# Substitutions in a nanobody against a HigA antitoxin

The target, a HigA family addiction module antitoxin from Alphaproteobacteria, or possibly one domain of it: MTKRKPALVSEILIEEFMKPMELTQAALAAAMGVQRKHVNELCNDHRNVTAATALILSRVFGTSPDFWLNVQRRSELWEAMHDPKEQAASSAQNR

The starting binder, a 121-residue nanobody: QWQLVESGGGLVQAGGSLRLSCTASGFTFDFKAMGWYRQTAGNEREWVAWIFYNGSAYYADSVKGRFTISRDNAKNTVYLQMNSLKPEDTAVYYCAAYYLNESTGKLRKYWGQGTPVTVSS

Numbering is sequential along each chain and follows no antibody scheme. The target's site includes helical residues E16, F17, A31, R59, V60, F61 and F67, with loops at P20 to L23 and G62 to S64. The binder's CDR2 initially lies against target M21, L23 and R59 to G62, while its CDR3 reaches target F17, P20, T63, S64 and F67.

Every structure and outcome here comes from computed predictions, not from measurement.

## Round 1: F31S and K32N

Neither F31 nor K32, in the binder's CDR1, touches the target consistently. Is the F31S/K32N variant predicted to bind worse?

No, better, and it becomes the working design. N32 hydrogen-bonds to the backbone of target F61, while S31 finds no lasting partner. The new bond is a plausible cause, though this round cannot separate the substitutions.

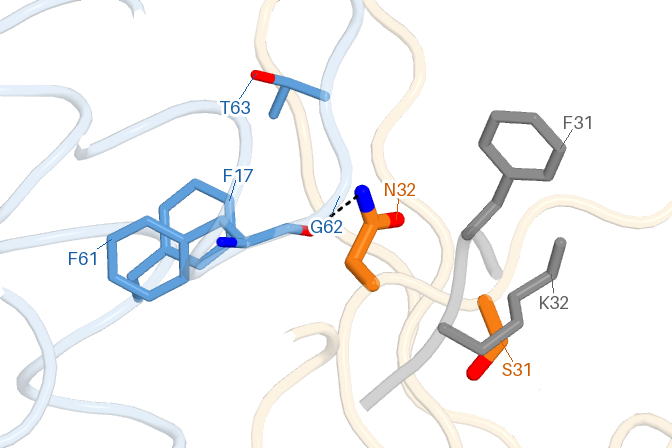
K32N and F31S, with old side chains gray, new ones orange, and target F17, F61, G62 and T63 blue. Here and below, any dashes link polar atoms that lie close in one sampled model; the discussion ignores those that don't recur across predictions.

## Round 2: N32F

Binder N32 now bonds to the backbone of target F61. Does N32F weaken or strengthen the predicted association?

It weakens it, so N32 stays. F32 makes no stable contact, and its ring cannot supply the amide's hydrogen bond, which probably explains the loss.

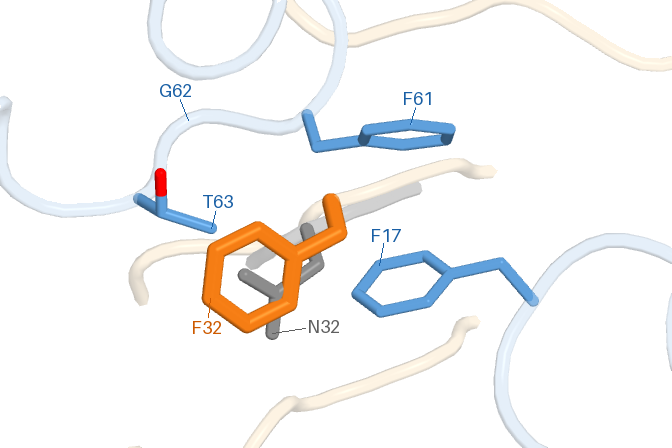
N32F beside target F17, F61, G62 and T63.

## Round 3: W50Y and E102D

Binder W50 rests on target M21 and bonds to its backbone. Binder E102 touches target T63, S64 and F67, hydrogen-bonding to S64. How do W50Y and E102D affect computed binding strength?

It falls sharply, and both are dropped. The binder cannot be placed reliably, so its new contacts are unknown. Either smaller side chain might fall short of its hydrogen-bond partner.

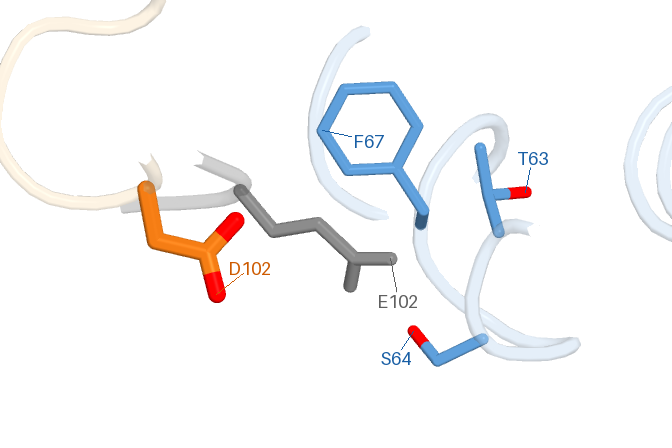
E102D overlaid on the earlier pose, with target T63, S64 and F67.

## Round 4: G105A

G105, in the binder's CDR3, only grazes target I12 and E16. What would you expect from G105A?

Expect roughly unchanged binding, so G105 remains. The added methyl meets target F67, apparently too small a gain to matter.

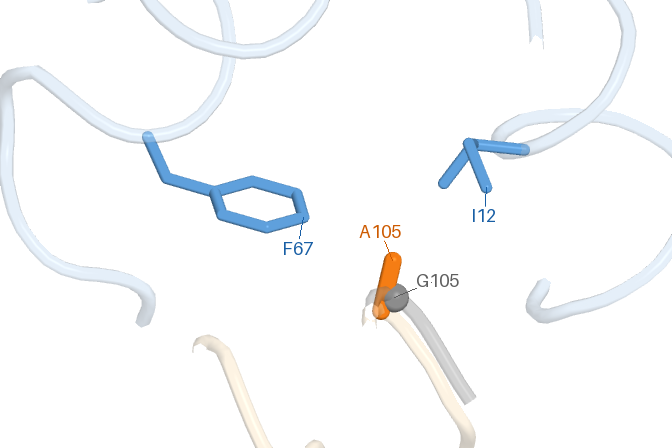
G105A with target I12 and F67.

## Round 5: Y98F and E102D

Binder Y98 lies against target P20 and M21 and bonds to the P20 backbone, while binder E102 bonds to target S64. Is the Y98F/E102D variant predicted to bind worse?

Yes, much worse, and neither is kept. F98 preserves the packing but lacks the bonding hydroxyl, and D102, a carbon shorter, loses steady contact. Binder N32 also loses its bond. These missing polar links probably matter, but the blame cannot be apportioned.

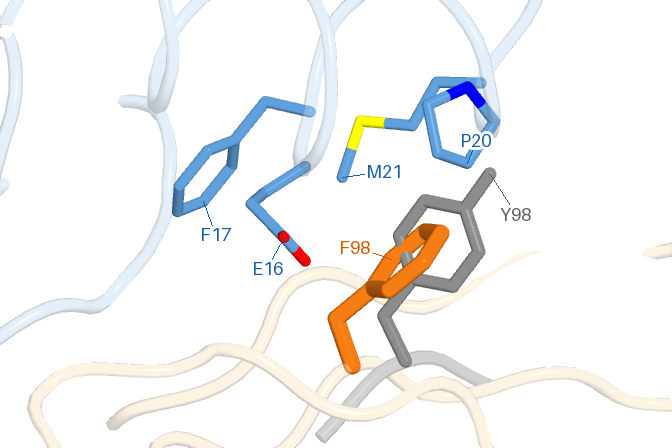
Y98F with target E16, F17, P20 and M21.

## Round 6: F52W and L107R

Binder F52 sits among target M21, L23, A31, V60 and F61. Binder L107 touches target E16 and F17, its backbone bonding to E16. Do F52W and L107R weaken or strengthen the modelled association?

They weaken it greatly and are discarded. No trustworthy arrangement of the complex emerges. Tryptophan may crowd the hydrophobic patch, or charged arginine may suit leucine's place poorly.

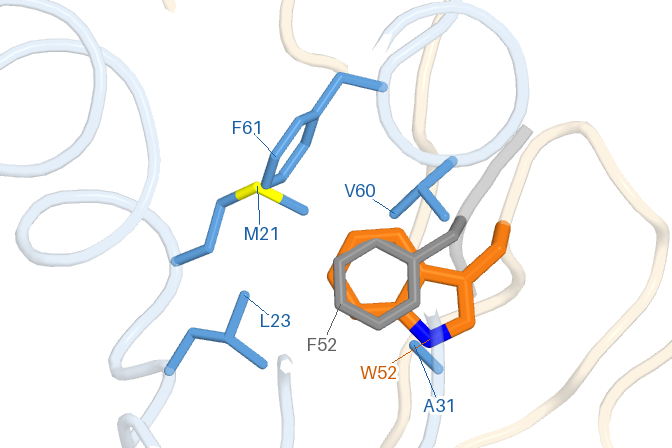
F52W among target M21, L23, A31, V60 and F61.

## Round 7: W50L and N54L

Binder W50 bonds to target M21. Binder N54 bonds to the backbones of target A31 and R59 and touches V60. What do W50L and N54L do to predicted binding strength?

It decreases, so the working design stands. L50 touches target M21 and L23, and L54 touches target R59, but the hydrogen bonds at both positions vanish, as does that of binder N32. Nonpolar packing seems a poor replacement for them.

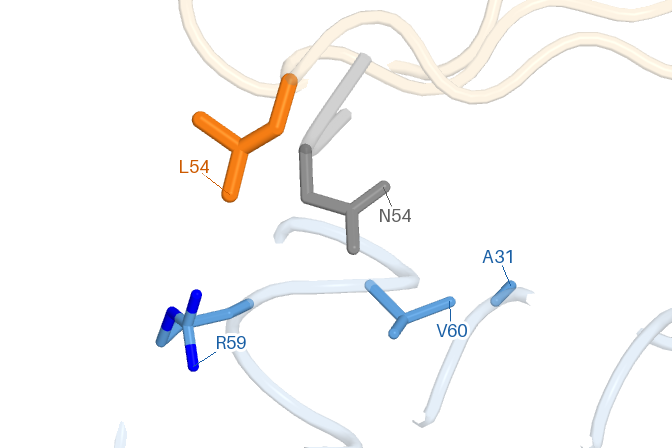
N54L with target A31, R59 and V60.

## Round 8: N32W

Binder N32 still bonds to the backbone of target F61. What would you expect from N32W?

Expect weaker binding, so N32 is retained. Like phenylalanine, tryptophan finds no lasting contact, suggesting that a small polar group suits this stretch of target backbone.

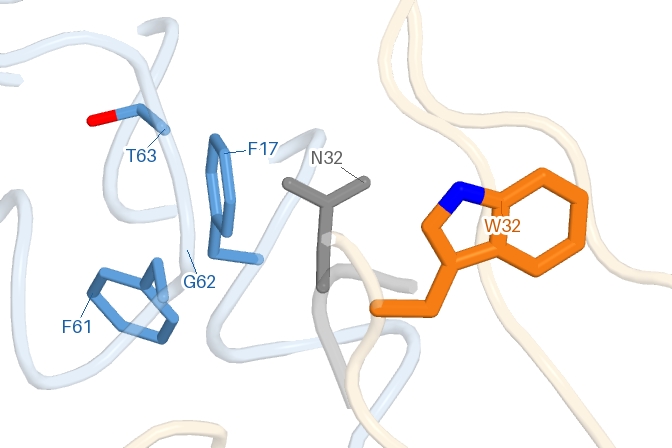
N32W near target F17, F61, G62 and T63.

## Round 9: F52L

Binder F52 contacts the hydrophobic patch of target M21, L23, A31, V60 and F61. Does F52L weaken or strengthen the predicted association?

It strengthens it, and L52 joins the working design. Leucine touches less of the patch, chiefly target L23. Binder W50 gains contact with target E22, and the backbone bond of binder N54 moves from target R59 to V60. A smaller hydrophobic residue may let CDR2 settle more comfortably.

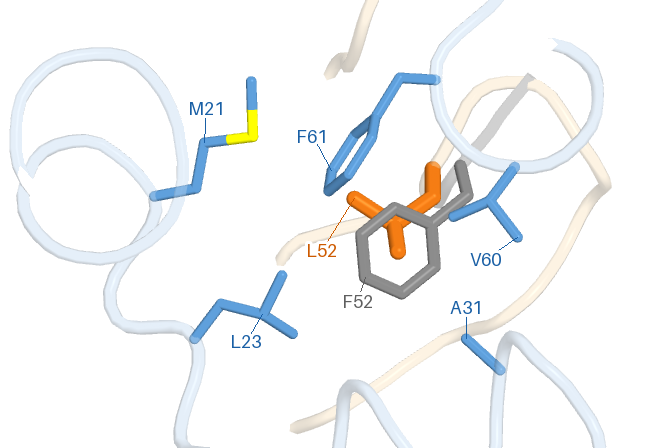
F52L among target M21, L23, A31, V60 and F61.

## Round 10: S31F

Binder S31 has no regular partner on the target. Is S31F, which restores the starting residue, expected to weaken or strengthen binding?

Predicted binding strengthens, and F31 is carried forward. It also makes no steady contact, so the contacts do not explain the gain. The result does suggest that K32N drove the improvement in round 1.

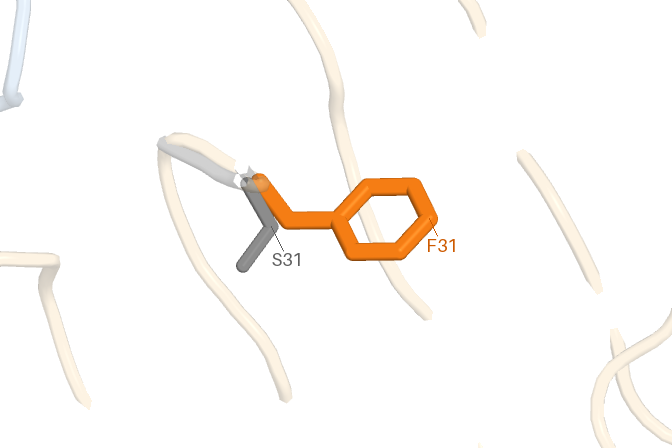
S31F, with no target residue near enough to draw.

## Round 11: Y53Q and Y58L

Binder Y53 touches target F61 and G62 and shares a backbone hydrogen bond with V60. Binder Y58 touches target M21 and L23 and bonds to the M21 backbone. How do Y53Q and Y58L affect computed binding strength?

It drops steeply, and both are rejected. Q53 keeps the tyrosine's contacts, but L58 retains only target L23, and binder L52 loses its packing. CDR2 may sit less snugly, through either substitution or both.

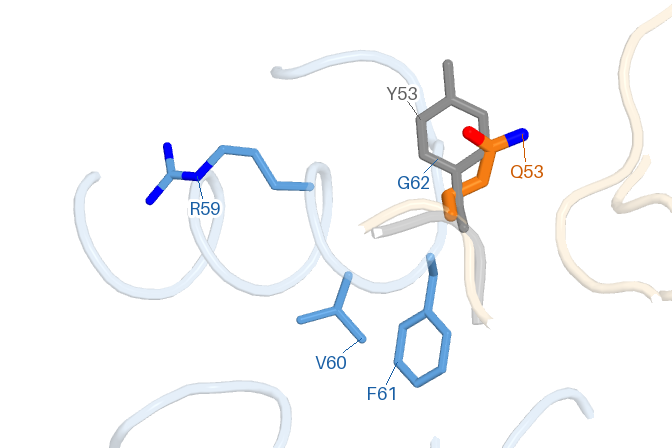
Y53Q with target R59, V60, F61 and G62.

## Round 12: N54Y

Binder N54 rests on target V60, their backbones hydrogen-bonded. What would you expect from N54Y?

Expect far weaker binding, so N54 stays. Y54 leans on target R59, binder positions 53 and 54 lose their bonds to target V60, and binder L52 loses its packing. The bulky ring probably displaces the loop.

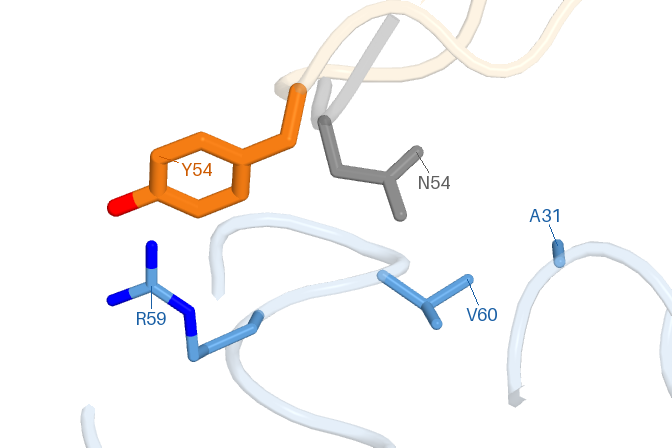
N54Y with target A31, R59 and V60.

## Round 13: D30T

D30, in the binder's CDR1, makes no sustained target contact. Is the D30T variant predicted to bind worse?

No, about equally, and D30 remains. Threonine does not engage the target either, which likely explains the indifference.

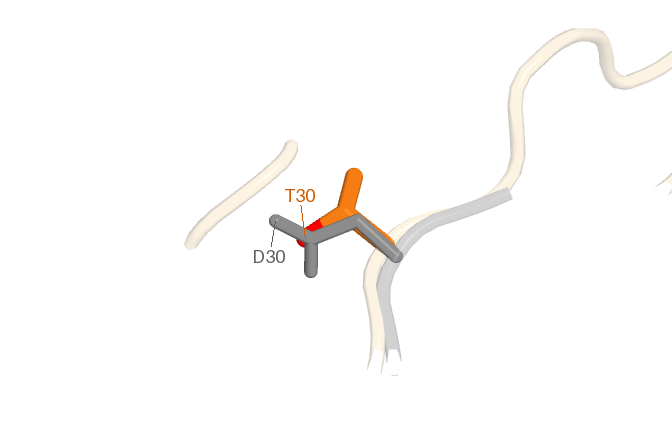
D30T, with no target residue close enough to show.

## Round 14: Y53L

Binder Y53 lies against target F61 and G62 and pairs with the V60 backbone. Does Y53L weaken or strengthen the modelled association?

It weakens it severely, so Y53 is kept. L53 touches only target G62, the backbone bonds to target V60 disappear, and binder L52 disengages. Tyrosine may help seat the whole loop, consistent with the packing lost in round 11.

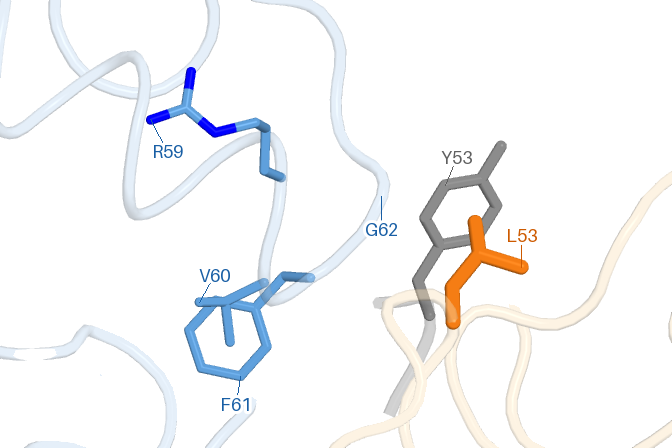
Y53L with target R59, V60, F61 and G62.

## Round 15: L100Y and E102S

Binder L100 touches target F17 and F67, while binder E102 touches target T63, S64 and F67 and bonds to S64. What impact do L100Y and E102S have on predicted binding strength?

It is essentially unaffected, and neither is adopted. Y100 adds contact with target E16, while S102 keeps only target F67, and binder L107 loses its backbone bond. Extra packing may offset the losses, or the bonds to target S64 may be dispensable.

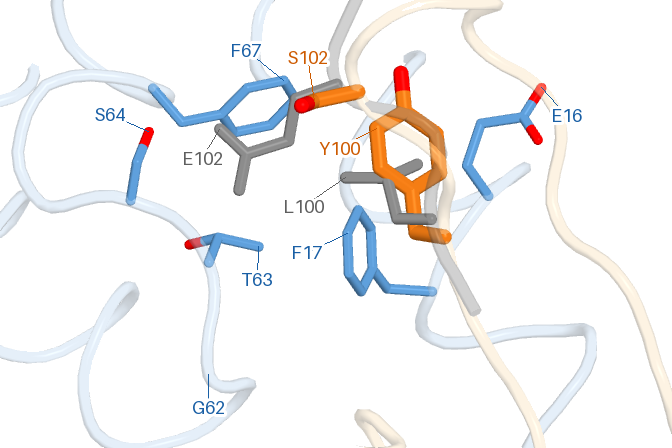
L100Y and E102S with target E16, F17, G62, T63, S64 and F67.

## Round 16: Y58V

Binder Y58 contacts target M21 and L23 and bonds to the M21 backbone. What would you expect from Y58V?

Expect about the same binding, so Y58 stays. V58 touches only target L23. Binder W50 shifts its bond from target M21 to P20, and binder Y98 loses its own. This tolerance points toward Y53Q as the trouble in round 11, although leucine and valine could behave differently.

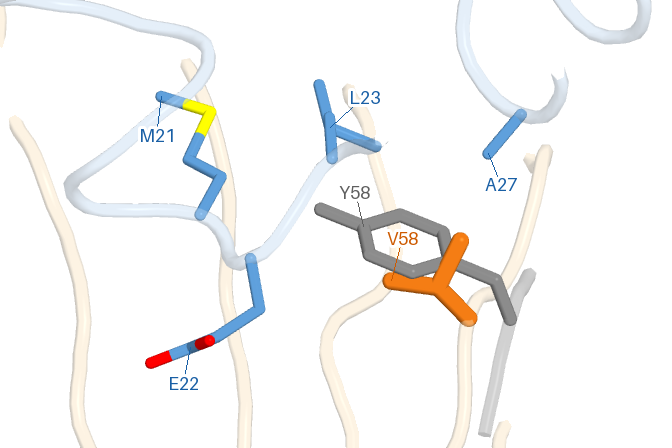
Y58V with target M21, E22, L23 and A27.

## Round 17: N32H and W50K

Binder N32 bonds to target F61, and binder W50 covers target M21 and E22 while bonding to M21. Is the N32H/W50K variant predicted to bind worse?

Yes, far worse, and both are set aside. The binder's placement is too uncertain to assign contacts. Lysine lacks tryptophan's broad face and histidine may not reproduce asparagine's bond, so either could be responsible.

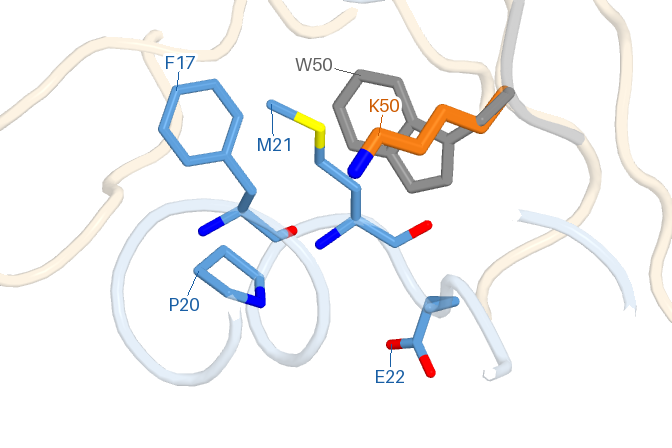
W50K overlaid on the earlier pose, with target F17, P20, M21 and E22.

## The resulting design: K32N and F52L

The best design differs from the start only by K32N and F52L. Its interface is modelled with confidence, and it is predicted to bind far better.

Its sequence: QWQLVESGGGLVQAGGSLRLSCTASGFTFDFNAMGWYRQTAGNEREWVAWILYNGSAYYADSVKGRFTISRDNAKNTVYLQMNSLKPEDTAVYYCAAYYLNESTGKLRKYWGQGTPVTVSS

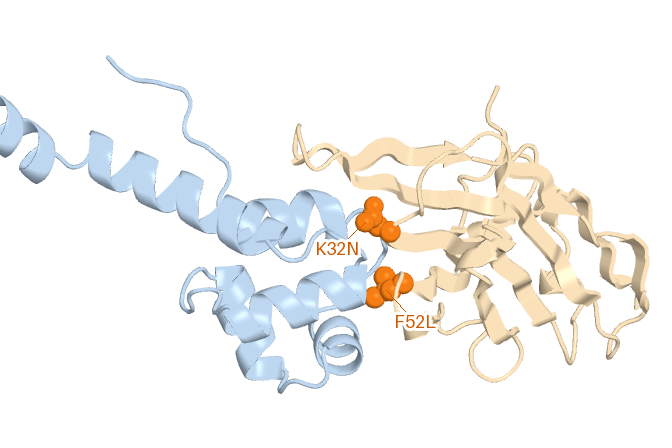
The final complex, with the target pale blue, the binder pale orange, and the K32N and F52L side chains as orange spheres.

## What this target wants

The predictions favor hydrogen bonds to the target's backbone, flanked by compact hydrophobic packing. On the binder, that means asparagine at 32 for target F61, leucine at 52 for the patch around target L23, and Y53 and N54 paired with target V60. They also prefer phenylalanine to serine at binder position 31, for no evident reason.

Binder W50 and Y98 offer rings with hydrogen-bond donors to target M21 and P20, and binder L107 packs nearby. These look worth keeping, though none is varied alone. Binder positions 30, 58 and 105 tolerate some change, as do 100 and 102 together.

The predictions argue against large aromatics at binder positions 32 and 54, and against leucine at 53. Less certainly, since each comes with another substitution, they disfavor F52W, Y53Q and E102D.